Designing a minibinder against a Mycoplasma BspA family protein

How do you cover an oily surface that has charges scattered through it? This site, on a BspA family leucine-rich repeat surface protein from Mycoplasma, sets phenylalanine and isoleucine among lysines on a helix, beside loops and strands bearing aromatic, polar and acidic groups. A binder has to shield the hydrocarbon from water without stranding the charges.

The target sequence: MKSFKNIIKQKSKKYYLEAKYNSDFTECLEIGYFTNNKGEVQIEQFPETVKKVPSELPKFITSLELAFYKNENSKIEGIQHWSTSNITNMNYMFSGAENFDQDISRWTVKKVTELVDFAPTLSDKNKPHFK

The starting design, an 80-residue minibinder: MSKREKLREAIRRFLEEVNIKLSDDQIDDIVDVVMEQSKYPLSRYFEFLFKDALKEFIATISDKNADRLWRIVERWIKSQ

Backbone model:
Amino acid sequence: MKSFKNIIKQKSKKYYLEAKYNSDFTECLEIGYFTNNKGEVQIEQFPETVKKVPSELPKFITSLELAFYKNENSKIEGIQHWSTSNITNMNYMFSGAENFDQDISRWTVKKVTELVDFAPTLSDKNKPHFK
Amino acid sequence: MSKREKLREAIRRFLEEVNIKLSDDQIDDIVDVVMEQSKYPLSRYFEFLFKDALKEFIATISDKNADRLWRIVERWIKSQ
Repeated sequence: MKSFKNIIKQKSKKYYLEAKYNSDFTECLEIGYFTNNKGEVQIEQFPETVKKVPSELPKFITSLELAFYKNENSKIEGIQHWSTSNITNMNYMFSGAENFDQDISRWTVKKVTELVDFAPTLSDKNKPHFK
Repeated sequence: MSKREKLREAIRRFLEEVNIKLSDDQIDDIVDVVMEQSKYPLSRYFEFLFKDALKEFIATISDKNADRLWRIVERWIKSQ
């Protein structure tokens, strides 16, 4: 029977995955993630060209920091379906994404405590209700 | 009671409350992991890792009870 310590060690490797993309980097086929220096499981930043992502966000991801930094698109298909209830960090998520204006007002952001420069050009009506 | 013994007793009482039988060695194994982690800042990553590992270590534990055990551990860590 595996010890609790060994189970912890083995599962810690589970929270790393390289993202997969289509050939022109307009669609993410598999979301990438890593454990950052703060101990968060952070989404791998998408290439600036990405306009479609998987509709399911892995529940163990807690940081979306820089996810769509300088994204070129006005809408990113799939993010409207994301469950964001476990996210604590959205720093710079859409920073520099000057064309981005998609309705994400229904995102659940109750746990978000890190919110620097989230989406500076996003219309107020499209923003999540932070508090 | 030592800080370690307070943690161990809190975990033991919870497991008894929810009718989960672990050996003393298994309880100490959980305690050892928490004691080591308490040397570092608390993180959301460890929270998810701990709860996920609990579900493998204690096959009968529900998601609800894994979260409740985490809250006991979290309170203990914050009190140090």

All structures and binding outcomes here are computed by a model, not measured. Each variant is compared with the reference, the best design so far. Mutations are always in the binder.

Y45, in the binder's third helix, lies against target Y15, T35, G39, E40 and V41 and hydrogen bonds to the backbone of target S12 and G39. Would swapping the reference for Y45→G improve the design?

Result: No, it is predicted to be a lateral change, and the reference stays. The binder shifts, the backbone at 44 and 45 hydrogen bonds to target E44, binder R44 meets target F34, and binder Q37 bonds to target E18. These new contacts may offset the lost ring.

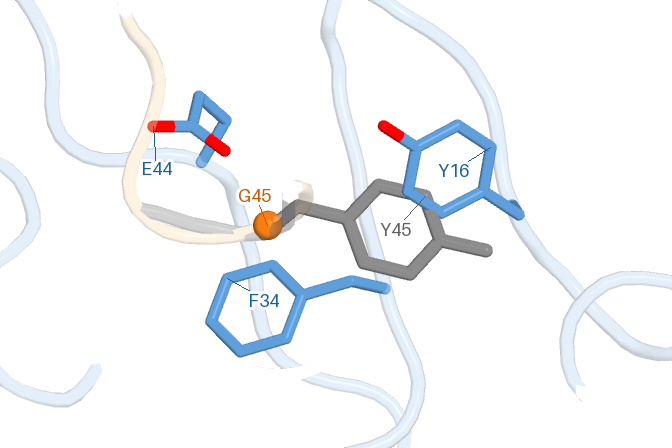
Y45→G near target Y16, F34 and E44, with the old binder overlaid on the new pose, the old side chain gray, the new residue orange and target residues blue. Only one of the repeated predictions is pictured each time, with dashes for its possible hydrogen bonds; the text follows the consensus of the predictions, so the two can differ.

A53, also in the third helix, sits against target F4 and I8. Should we worry that A53→D might wreck binding?

Result: Yes, binding is predicted to worsen greatly. The model cannot place this variant with confidence. The likely trouble is that a carboxylate must give up its water to enter an oily patch that offers little in return.

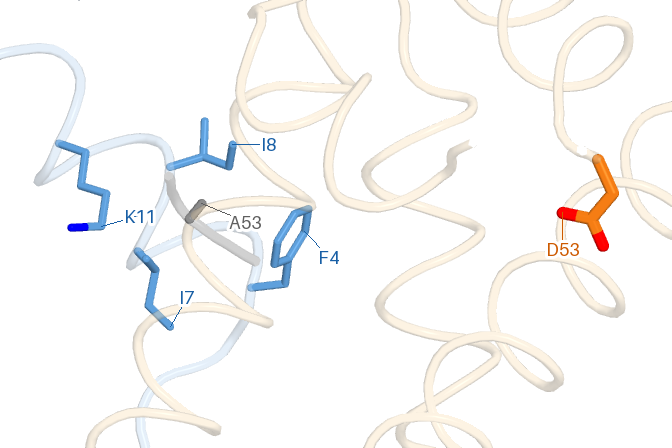
A53→D overlaid on the earlier pose, with target F4, I7, I8 and K11.

F48, in the same helix, touches target T62. How does F48→S alter the way the binder recognises the target?

Result: Predicted recognition is about the same, and serine is not adopted. It makes no lasting contact, and the salt bridge from binder D52 to target K11 disappears. In this pose the ring seems to contribute little.

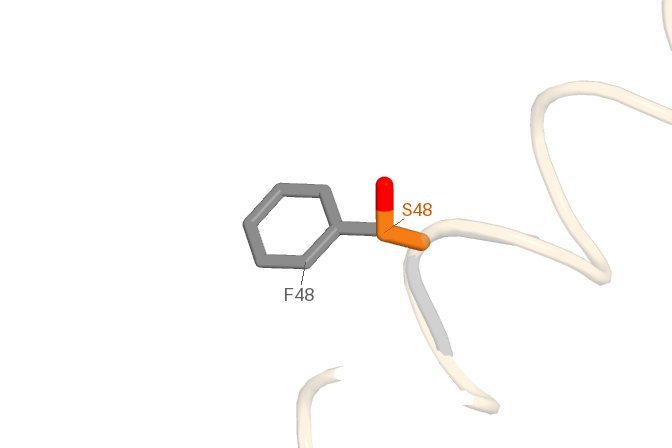
F48→S, with the old binder overlaid on the new pose and no target residue near enough to show.

S43, in the loop before the third helix, rests on target G39. If S43→A were the only difference from the reference, would binding remain the same?

Result: Yes, it is expected to stay about level, so we keep serine. Alanine rests on the same glycine, suggesting that this contact does not need the hydroxyl.

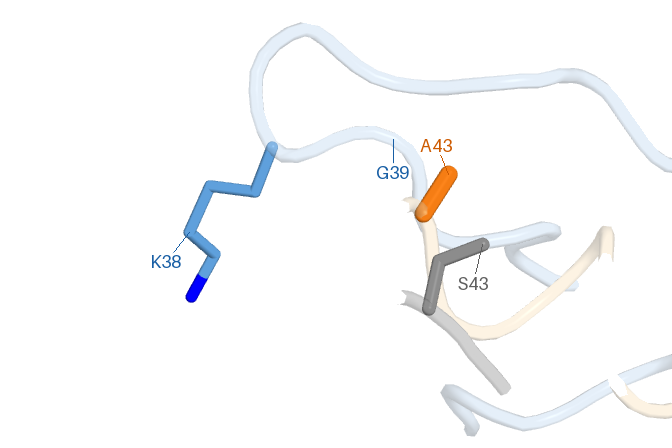
S43→A beside target K38 and G39.

Return to F48 and its contact with target T62. Is it true that F48→L would leave binding unaffected?

Result: Yes, predicted binding is essentially unaffected, and the reference stands. Leucine leans on target F60 instead. Together with serine, this suggests that the starting pose asks little of position 48.

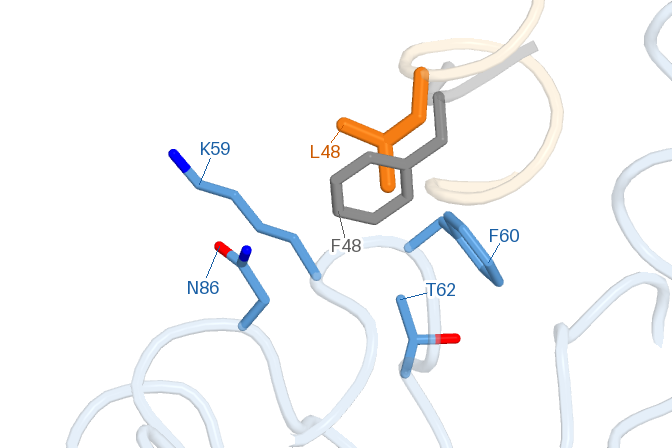
F48→L with target K59, F60, T62 and N86.

Q37, in the binder's second helix, has no consistent contact with the target. Would replacing the reference with Q37→R give us a better design?

Result: Yes, a large predicted improvement, and this variant becomes the reference. R37 forms a salt bridge with target E18, and the binder settles into a different pose. Binder R44 now lies on target F34 and makes a backbone hydrogen bond to target E44, while binder Y45 meets target L17. The long, positive side chain probably anchors this arrangement, so we must read later mutations against a changed set of neighbours.

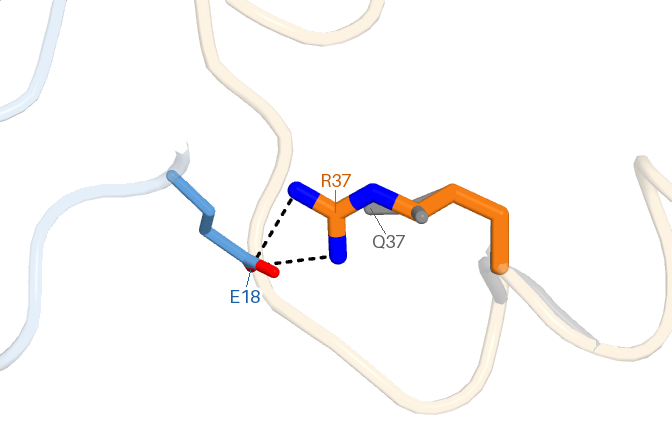
Q37→R and target E18, with the old binder overlaid on the new pose.

D52, in the third helix, now lies against target K11 and Y16, with a salt bridge to the lysine and a hydrogen bond to the tyrosine. Is there reason to fear D52→Y?

Result: Yes, predicted binding is far worse. No reliable pose emerges. Tyrosine removes the charge that paired with target K11, and its ring may also be too bulky for the space.

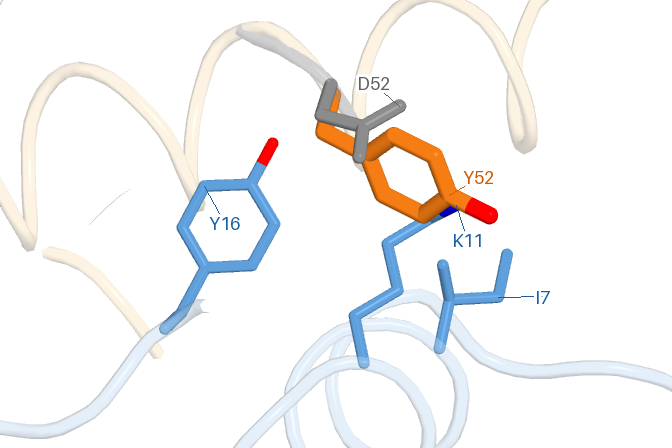
D52→Y overlaid on the earlier pose, with target I7, K11 and Y16.

In the present pose, F48 lies across target F34, N36 and N37. What does F48→D do to recognition?

Result: Recognition worsens sharply in the model. Aspartate finds no stable partner and the binder moves. Although binder V33 gains target I8, binder R44 loses target F34 and E44, and binder Y45 loses target L17. A short, charged group presumably cannot replace the ring's broad surface. Notice that the earlier tolerance at 48 was seen in another pose.

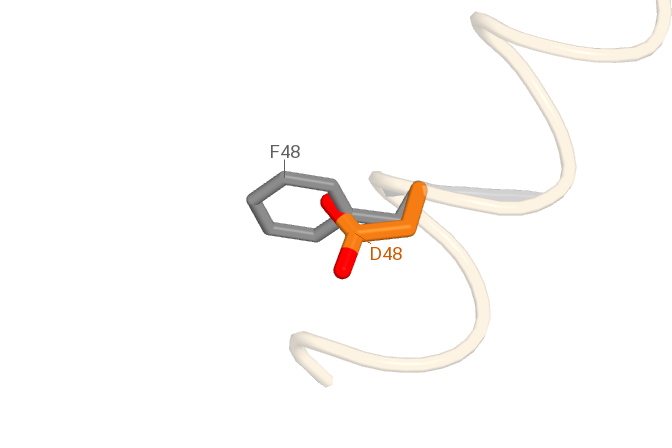
F48→D, with the old binder overlaid on the new pose and no target residue within range.

R44, in the third helix, rests on target F34 and hydrogen bonds through the backbone to target E44. With R44→F as the only difference, would binding hold steady?

Result: No, it is expected to decrease a great deal. Phenylalanine keeps no dependable contact. Binder Y45 also loses target L17 and its own backbone bond to target E44, and binder L49 loses target Y16. A flexible arginine may lie along the target's ring in a way that a rigid phenylalanine cannot.

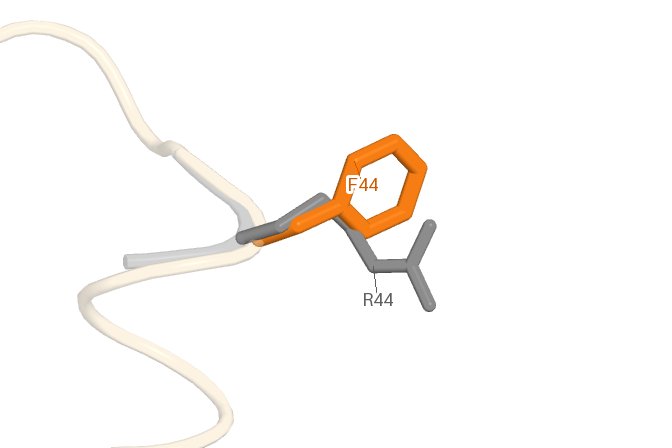
R44→F, with the old binder overlaid on the new pose and no target residue close by.

Consider D52 again, paired with target K11 and hydrogen bonded to target Y16. Is it true that D52→S would make no difference?

Result: No, predicted binding drops steeply. Serine still touches and hydrogen bonds to target K11, but the salt bridge and the contact with target Y16 are gone. Binder R37 also lets go of target E18, and binder R44 of target F34 and E44. Since both a large and a small neutral replacement fare badly, the carboxylate itself probably matters.

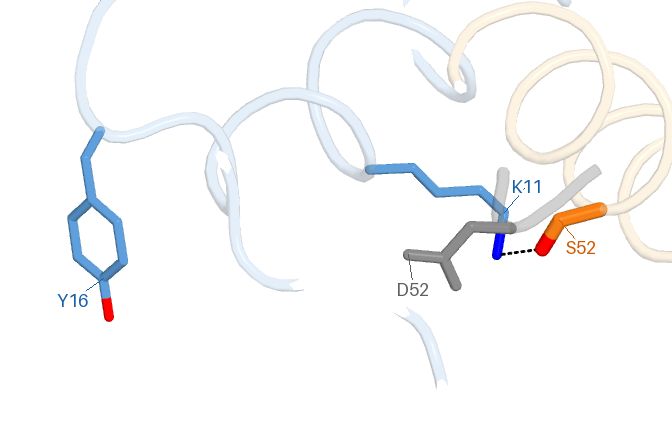
D52→S with target K11 and Y16.

L49, in the third helix, nestles among target I8, K11 and Y16. Would trading the reference for L49→W be an improvement?

Result: No, the model predicts a major setback. It finds no convincing pose for this variant. Tryptophan is hydrophobic too, but its double ring is probably too large for the space that leucine fills.

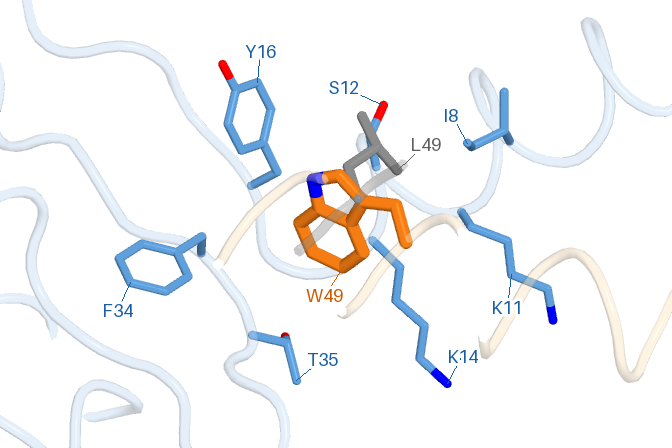
L49→W among target I8, K11, S12, K14, Y16, F34 and T35.

E56, further along that helix, forms salt bridges with target K2 and K11 and lies against target I7 and K11. Should E56→H concern us?

Result: Yes, binding is predicted to suffer badly. The binder's placement becomes uncertain. Histidine is mostly uncharged at neutral pH, so it is likely a poor substitute for an acid between lysines.

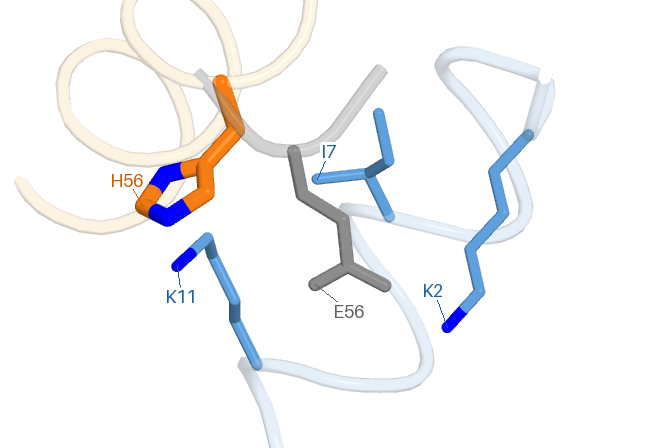
E56→H with target K2, I7 and K11.

Back to L49, surrounded by target I8, K11 and Y16. How does L49→Y change recognition?

Result: Computed recognition is much poorer. As with tryptophan, no pose can be trusted. Both outcomes suggest that this space suits a compact aliphatic side chain better than a large, flat ring.

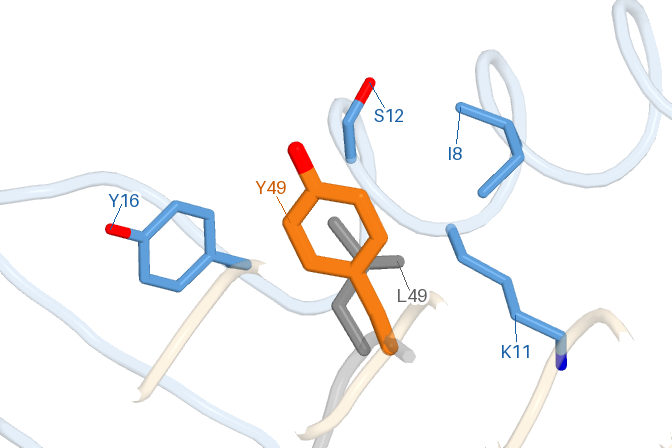
L49→Y with target I8, K11, S12 and Y16.

Take E56 once more, bridging target K2 and K11 and touching target I7. If E56→V were the sole change, would binding be the same?

Result: No, it is predicted to fall a long way. Valine keeps the contact with target I7 but reaches neither lysine. Along with histidine, this points to the negative charge as the feature that counts.

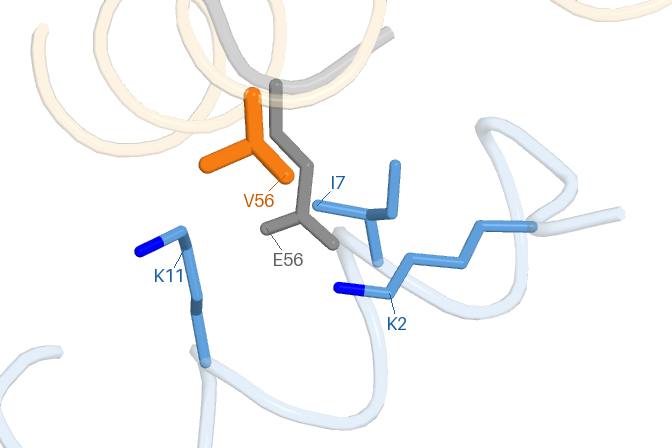
E56→V with target K2, I7 and K11.

Y40, in the loop between the second and third helices, makes no persistent contact with the target. Is it true that Y40→R would leave binding as it is?

Result: No, predicted binding rises, and this variant, which retains R37, becomes the reference. R40 joins R37 in pairing with target E18, probably reinforcing that anchor. Binder E56 loses its bridge to target K2, which suggests that target K11 is its more important partner.

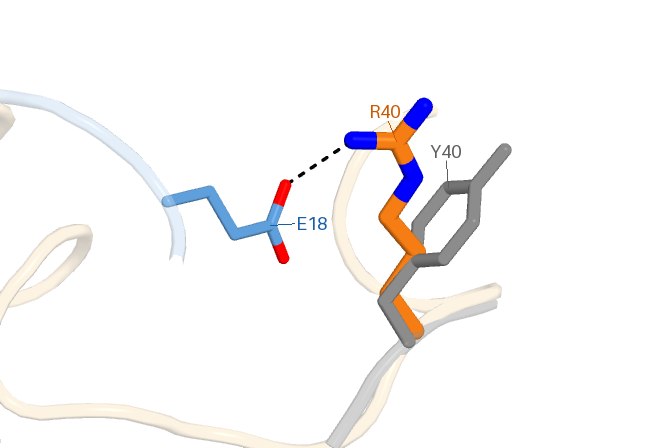
Y40→R and target E18.

F48 still covers target F34, N36 and N37. Would exchanging the reference for F48→I improve matters?

Result: No, it is a large predicted setback. Isoleucine only grazes target F34. Binder P41 picks up target F25 and P47, and binder R44 moves to target L66, giving up target F34 and E44, while binder Y45 loses target L17. With aspartate also faring poorly, this pose appears to need the ring's shape, and hydrophobicity alone is not enough.

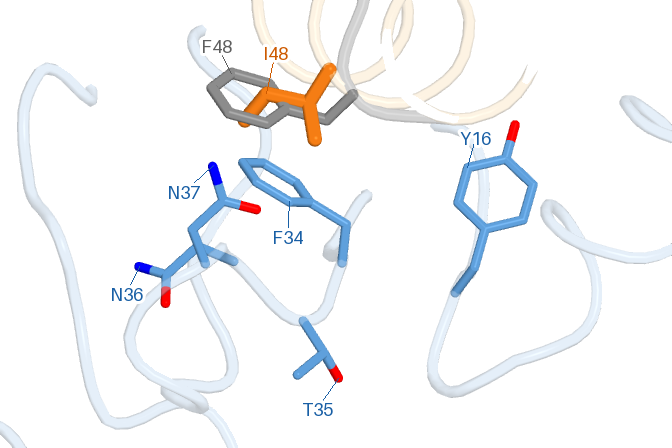
F48→I with target Y16, F34, T35, N36 and N37.

The best design overall is Q37→R + Y40→R. It is predicted to bind far better than the start, and the model is confident of its interface.

Its sequence: MSKREKLREAIRRFLEEVNIKLSDDQIDDIVDVVMERSKRPLSRYFEFLFKDALKEFIATISDKNADRLWRIVERWIKSQ

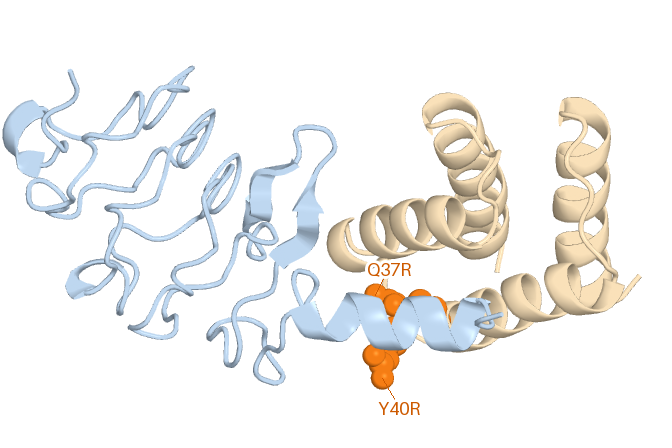
The final complex, with the target pale blue, the binder pale orange and the side chains that differ from the start as orange spheres.

So what does this target want? The predictions favor a hydrophobic face over target F4, I7 and I8, supplied by binder I30, V33, L49, F50, A53, L54 and F57, with binder D29 hydrogen bonding to the backbone of target F4 and K5. Of these positions only 49 and 53 are varied here, and they favor leucine over large aromatics at 49 and alanine over an acid at 53.

Around that face, the predictions favor matched charges: arginines at binder 37 and 40 for target E18, and acids at binder 52 and 56 for target K11. In the resulting pose they also favor arginine at 44 and phenylalanine at 48 against target F34. Binder Y45 lies along target Y16, L17 and E18, though its ring is untested in that pose. Avoid burying a charge in the oily patch, crowding position 49, neutralising the acids at 52 and 56, or assuming that a position tolerant in one pose stays tolerant in another.